# A helical minibinder against a phage tail assembly protein

The target is a phage tail assembly protein from Eubacteriales, possibly a single domain of it. The binding site combines a largely hydrophobic loop, adjoining helical surfaces and the acidic C-terminal tail.

Target sequence: MENLKDMKQQETAVKEPIAEVPEEQEENKYLIKFRKPFVWEDNTYTEIDLSGLEDMSARDMIQVQRTMERSGSINVLPEMSLEYACIFASKATKMPVEFFQAMPPKEAIKIKNKITNFFYGED

The starting binder, a 91-residue miniprotein, has this sequence: SRLTPRERRKVEAEVDEFFGFKNRQLDKIRRKLREGKYSSAEAERRMRRIMKEMGRLIRRVYEFLRARGEDGDWVVRRYLRLKREVEREIQ

Folding the sequences together gives this model.
């Protein structure tokens, strides 16, 4: 049983660095990476960035609520539903709602969970 | 009741998801306590905050159900069961 060492990372780091000091990198907690490329309207997507959630307002929440009420959907906690999440993600990313509705179920659930966590998650 | 059977199942699923989400938050606190990242006092504060937030949302769910001819007691009983479990754990 033989394990590969992580020595390849050290050798990559040995190369002459660019003179500029790298900026501190912060992991984007709103970046959702898909398991498989998602093709929609002749474009291939491997990820979607939900950082626009930070710019949403109470007016946006009210608009999503009204949209769902017009559909006749009954929801006791609408902001936790997939339907709400798709509409809210659409507003945050400026992608059509249909983009989110066409996703494979597992990817749509990742997005729904991120939005649920945004509303009710611990920071 | 003003809820059809289909609508009642949808409401029940939404309530189940809400409890599932909150249980996952509680489990995260339990894990951090086991890992030594939270003191007992810190874990208690965070668990109590989660239960207080749940109580407000459960009142919303109860009122939603009552407005539609449902008694809603099953939601409150479920919340109180979880609250008792958390209180025992804190002790």
């Amino acid at each position: 049983m033989e394990n590969l060492k992580d020595m390849k990372q050290q050798e990559t780091a040995v190369k002459e660095p660019i003179a500029e000091v790298p900026e501190e990198q912060e992991e984007n907690k709103y970046l959702i990476k898909f398991r498989k490329p998602f093709v929609w309207e002749d474009n291939t997507y491997t990820e979607i960035d939900l950082s626009g959630l930070e710019d949403m307002s109470a007016r946006d929440m009210i608009q999503v609520q009204r949209t769902m009420e017009r559909s006749g959907s009954i929801n006791v906690l609408p902001e936790m539903s997939l339907e709400y999440a798709c509409i809210f993600a659409s507003k945050a990313t400026k992608m059509p709602v249909e983009f989110f509705q066409a996703m494979p179920p597992k990817e749509a659930i990742k997005i729904k969970n991120k939005i649920t966590n945004f509303f009710y998650g611990e920071d | 009741s003003r809820l059809t059977p289909r609508e009642r199942r949808k409401v029940e699923a939404e309530v189940d998801e809400f409890f599932g989400f909150k249980n996952r938050q509680l489990d995260k606190i339990r894990r951090k306590l086991r890992e030594g990242k939270y003191s007992s006092a810190e874990a208690e504060r965070r668990m109590r905050r989660i239960m207080k937030e749940m109580g407000r949302l459960i009142r919303r769910v109860y009122e939603f159900l009552r407005a539609r001819g449902e008694d809603g007691d099953w939601v409150v009983r479920r919340y109180l069961r979880l609250k008792r479990e958390v209180e025992r754990e804190i002790q």

Binder helices 1 and 2 meet the target loop at Ile74, Asn75, Val76 and Leu77. The site continues through target Glu79, Met80 and Lys112 to Tyr120 and Glu122. Below, residues belong to the binder unless marked as the target's, and the parent is the best design so far. All structures and binding outcomes here are computed, not measured.

## Target Glu79 and the C-terminal region

The first mutant, Arg60Leu, replaces a helix 2 arginine that forms a salt bridge with target Glu79. The prediction is that it weakens binding, so the parent stays. No reliable pose emerges, but leucine cannot pair with a carboxylate, and the missing charge is a plausible cause.

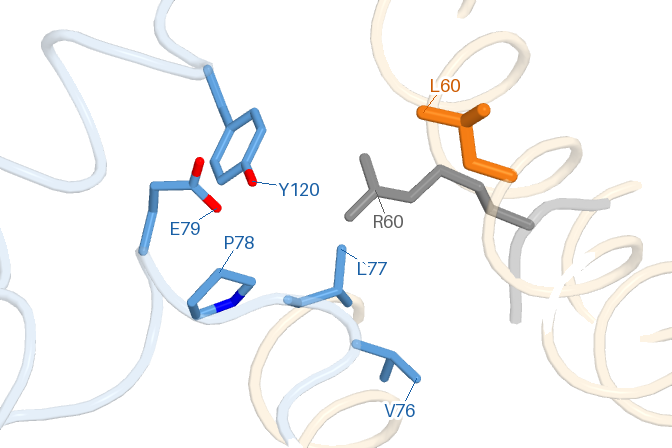
Arg60Leu near target Val76, Leu77, Glu79 and Tyr120, with the old side chain in gray, the new one in orange and target residues in blue. Only one of the repeated predictions is pictured each time, with dashes for its possible hydrogen bonds; the description keeps to bonds found in a majority of the models.

Arg46Asp reverses the charge of a helix 2 residue paired with target Glu122. The change is expected to leave the complex about as stable as before, and it is not kept. Asp46 has no lasting contact with the target. Arg49 also pairs with target Glu122 in the parent, which may make Arg46 dispensable.

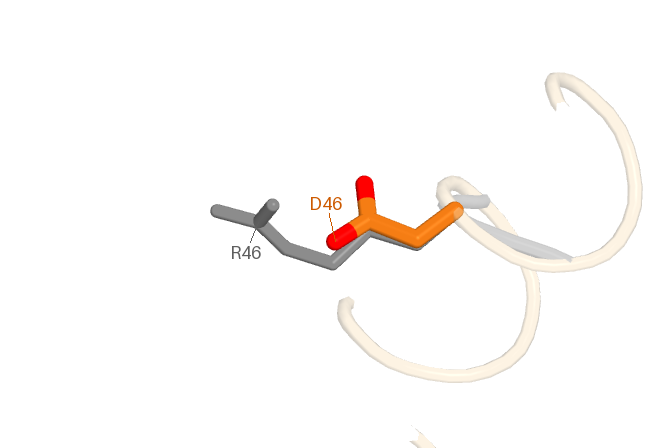
Arg46Asp, with the old binder overlaid on the new pose and no target residue close enough to draw.

On helix 1, Gln25Arg alters a side chain that hydrogen-bonds to the backbone of target Tyr120. Introducing it leaves the predicted affinity essentially unchanged, and Gln25 stays. Arg25 lies against target Glu122 and forms a salt bridge with it, while Arg46 loses its own. One arginine seems simply to replace the other.

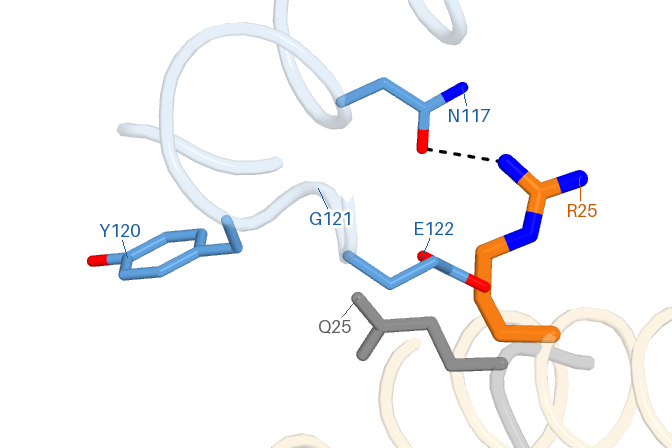
Gln25Arg beside target Asn117, Tyr120, Gly121 and Glu122.

Arg49His changes the other helix 2 partner of target Glu122. Grafting it onto the parent loosens the modelled grip, and it is set aside. The pose is too uncertain to assign contacts. Histidine is shorter and mostly uncharged at neutral pH, so it probably cannot sustain the salt bridge.

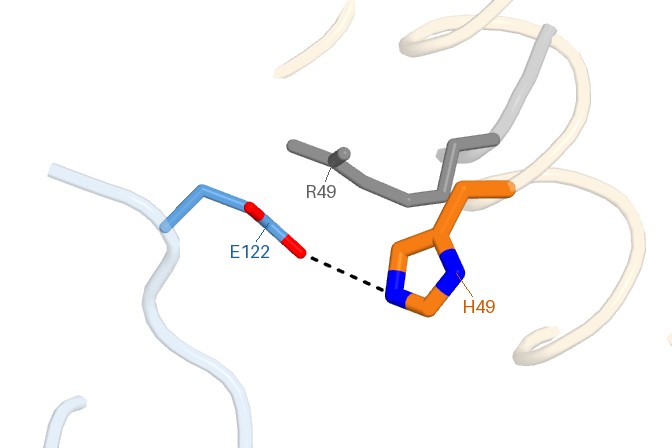
Arg49His beside target Glu122.

Glu53Gln neutralizes a helix 2 residue that has no consistent target contact. This mutant is predicted to bind more tightly than the parent and takes its place. Gln53 only grazes target Tyr120, so the benefit may come from removing a negative charge near the target's acidic tail.

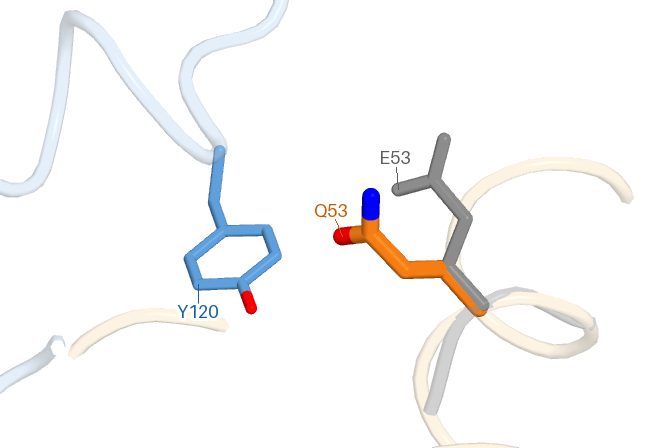
Glu53Gln near target Tyr120, with the old binder overlaid on the new pose.

## The periphery and the hydrophobic surface

Ile29Val trims a methyl group from a helix 1 residue with no stable contact to the target. The binder with Val29 outbinds the parent in the computation, and the change is carried forward. Valine does not engage the target either, so the contacts leave this gain unexplained.

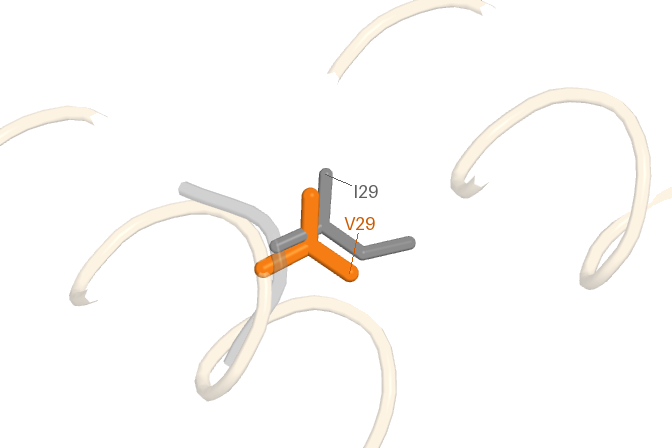
Ile29Val, with no target residue near enough to be shown.

Arg68His replaces a helix 2 arginine that brushes target Ile74. The expectation is that it strengthens binding, and the mutant becomes the parent. His68 touches that isoleucine just as lightly. Elsewhere, Arg60 settles against target Leu77, while Val11 leaves target Val76 and Phe21 leaves target Asn117. These mixed shifts offer no clear cause.

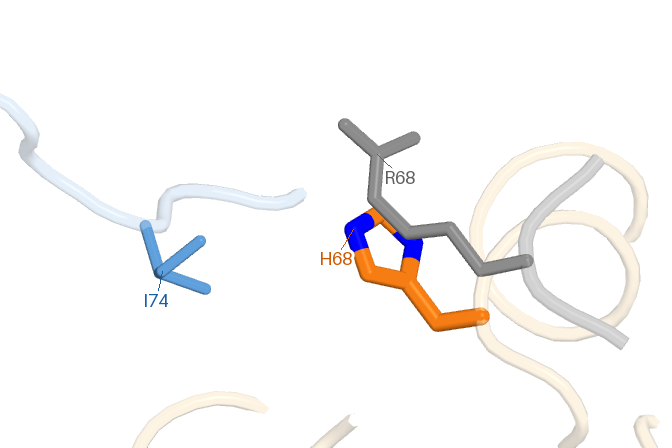
Arg68His beside target Ile74.

Phe18Ala removes a helix 1 ring that rests on target Leu77 and Met80. The complex is expected to be about as strong without it, and the parent is retained. Ala18 still reaches target Met80, Glu14 regains a hydrogen bond to the backbone of target Leu77, and Phe21 returns to target Asn117. These adjustments may offset the lost ring.

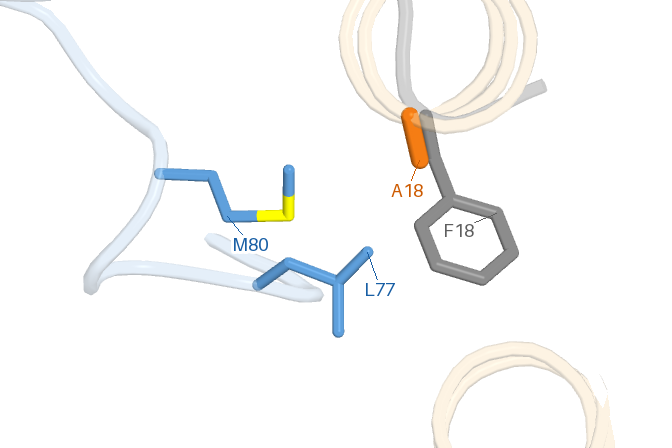
Phe18Ala beside target Leu77 and Met80.

## The target loop and Lys112

Glu14Pro+Phe64Leu alters both helices where they lie against target Asn75 and Val76. Glu14 also hydrogen-bonds to that asparagine and to the valine's backbone. Introducing the pair greatly decreases predicted affinity, and neither change is kept. Pro14 touches target Leu77 without those hydrogen bonds, Leu64 keeps only target Val76, and Lys10 loses its bond to the backbone of target Ile74. Proline may also distort helix 1, but the two changes' effects cannot be separated.

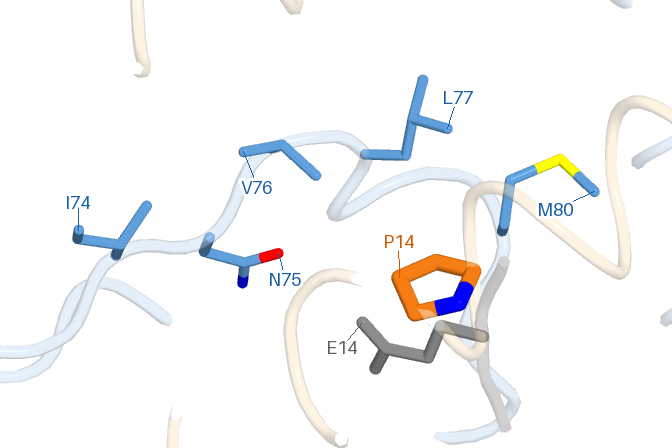
Glu14Pro beside target Ile74, Asn75, Val76, Leu77 and Met80.

Glu17Lys reverses the helix 1 charge that pairs with target Lys112. Placed on the parent, it loosens the computed grip and is dropped. Lys17 finds no steady partner and, among other shifts, Glu14 loses its hydrogen bond to target Asn75. Trading a salt bridge for neighbouring positive charges is the likely cost.

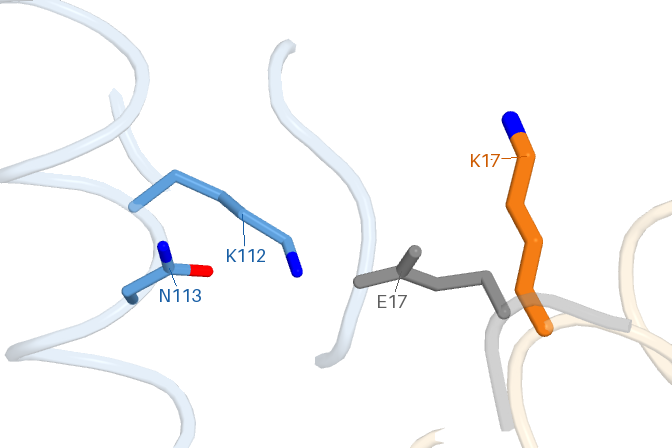
Glu17Lys near target Lys112 and Asn113.

Glu14His+Leu57Ala replaces the glutamate bonded to the target loop and a helix 2 leucine that sits against target Tyr120. This mutant is predicted to bind far less tightly than the parent, which stays. No dependable pose is obtained. Lost hydrogen bonds, reduced hydrophobic cover for the tyrosine, or both could be responsible.

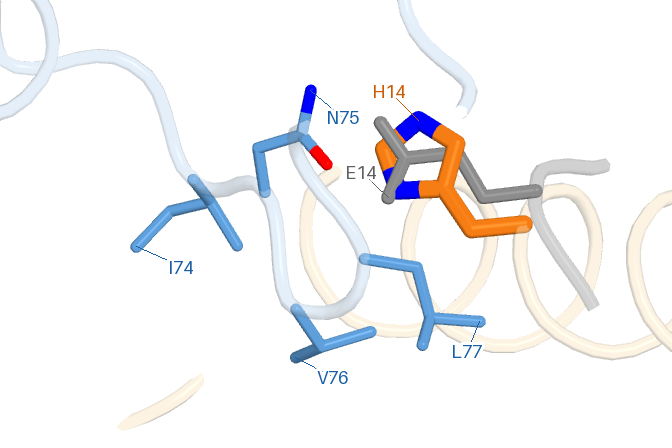
Glu14His beside target Ile74, Asn75, Val76 and Leu77.

Leu3Tyr+Glu14Lys enlarges a binder loop residue that skims target Ile74 and reverses the charge facing target Asn75 and Val76. In the prediction, this binder falls far short of the parent and is discarded. Tyr3 rests on target Ile74. Lys14 lies along target Val76 and Leu77 and bonds to the backbone of target Met80. Lysine cannot accept hydrogen bonds as glutamate does, which may explain the loss, although a contribution from Tyr3 cannot be excluded.

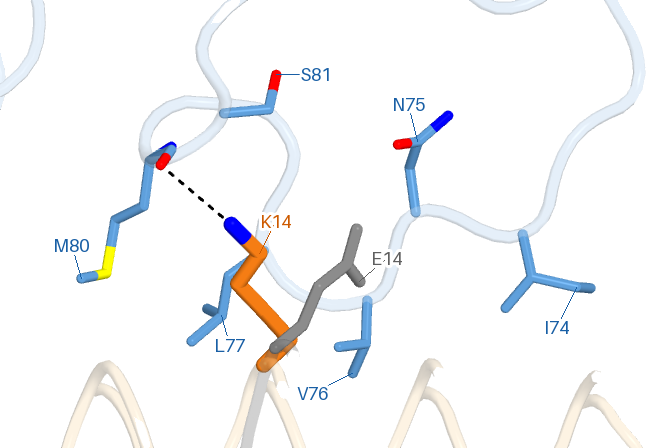
Glu14Lys with target Ile74 through Leu77, Met80 and Ser81.

Phe64Met exchanges the helix 2 ring that covers target Asn75 and Val76 for a flexible chain. The prediction is that it weakens binding greatly, so Phe64 stays. Met64 contacts only target Val76, Glu14 loses its hydrogen bond to target Asn75, and Arg60 leaves target Leu77. This single change suggests that hydrophobicity is not enough here, and that the broad, flat ring supports the loop.

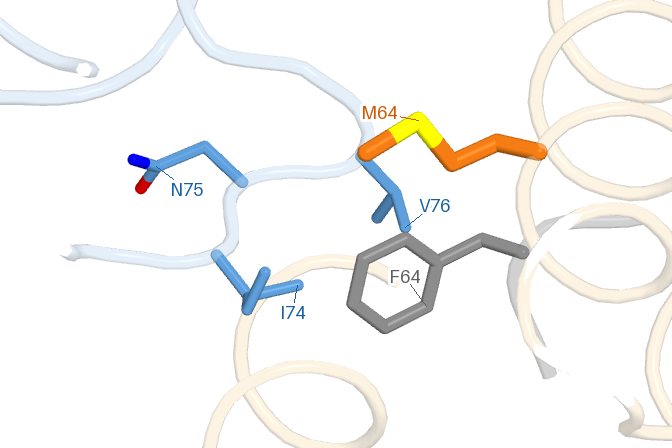
Phe64Met beside target Ile74, Asn75 and Val76.

Val15Phe enlarges a helix 1 residue in marginal contact with target Val76. It is expected to weaken the complex and is not adopted. Phe15 makes no persistent target contact. Some contacts form elsewhere, but Lys10 loses its bond to the backbone of target Ile74 and Phe21 leaves target Met80. The added bulk may change how helix 1 sits.

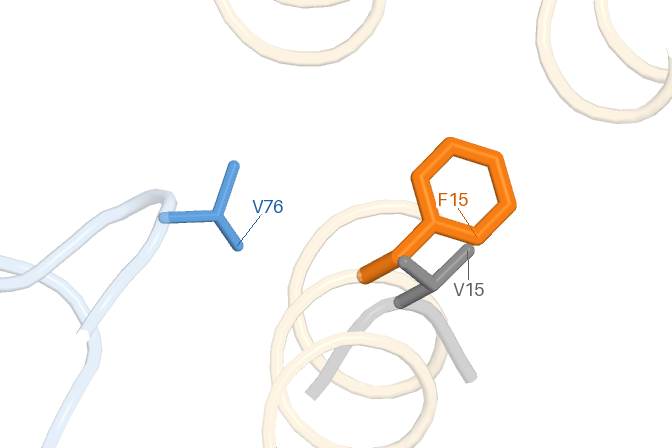
Val15Phe near target Val76.

Glu17Asp+His68Trp shortens the acid paired with target Lys112 and enlarges the ring that lightly touches target Ile74. Introducing both increases predicted affinity, giving a new parent. Asp17 keeps the salt bridge, and Trp68 now lies against the isoleucine. Phe21 regains target Asn117, and Arg46 pairs again with target Glu122. Fuller hydrophobic contact by the indole is a reasonable explanation, but neither change is tested alone.

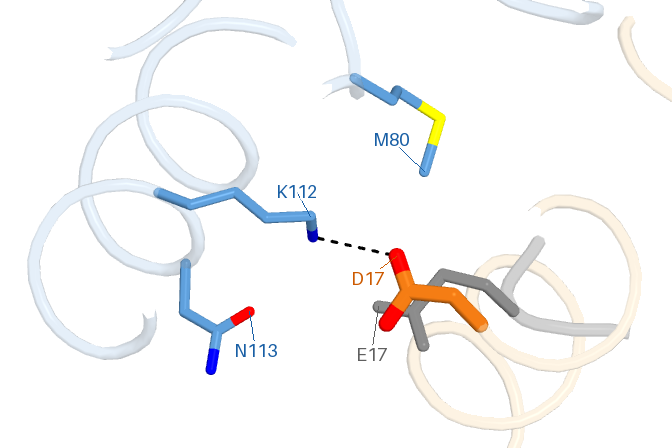
Glu17Asp near target Met80, Lys112 and Asn113.

Gln53Met+Phe64Val changes two helix 2 residues: the glutamine, which by now rests on target Tyr120, and the ring over target Asn75 and Val76. Grafting them onto the parent greatly loosens its modelled grip, and the parent stands. Met53 has no stable target contact, and Val64 reaches only target Val76. Leu65 and Trp68 also meet that valine, while Arg60 loses target Leu77 and Tyr120. The result agrees with Phe64Met, though Met53 may share the responsibility.

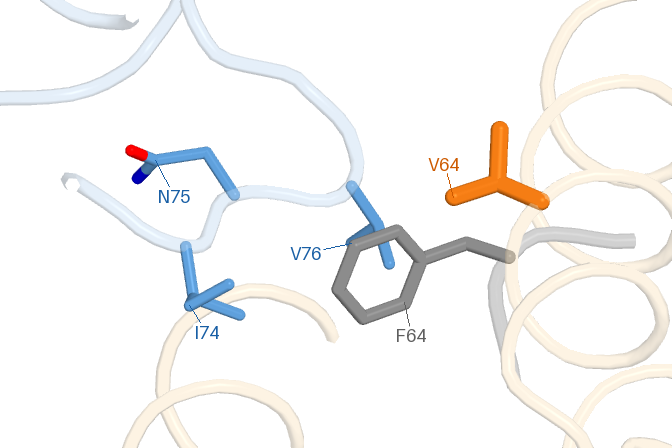
Phe64Val beside target Ile74, Asn75 and Val76.

## The interface as a whole

The best design carries Glu17Asp+Ile29Val+Glu53Gln+Arg68Trp relative to the start. It is predicted to bind far better than the starting binder, and its interface is modelled with confidence.

Its sequence is: SRLTPRERRKVEAEVDDFFGFKNRQLDKVRRKLREGKYSSAEAERRMRRIMKQMGRLIRRVYEFLRAWGEDGDWVVRRYLRLKREVEREIQ

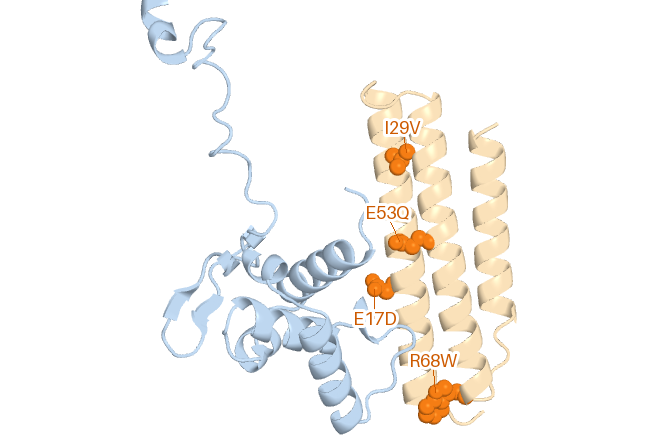
The whole final complex, with the target in pale blue, the binder in pale orange and the side chains that differ from the start as orange spheres.

At the target loop, the predictions favor an aromatic ring at binder position 64, over target Asn75 and Val76, and a hydrogen-bond acceptor at position 14. Every mutant lacking Phe64 or Glu14 fares far worse, although Glu14 is never changed alone. Around this core, they favor complementary charges: Arg60 for target Glu79, Arg49 for target Glu122, and an acid at position 17 for target Lys112.

The favored design also places Trp68 on target Ile74 and surrounds target Tyr120 with Phe21, Leu57 and a neutral Gln53. Of these, only Gln53 is tested on its own. Val29 is preferred for reasons the contacts do not show, while positions 18, 25 and 46 tolerate the changes tried. The predictions argue against non-aromatic replacements for Phe64, a positive charge at position 17, extra bulk at position 15, and giving up the arginine at position 49 or 60.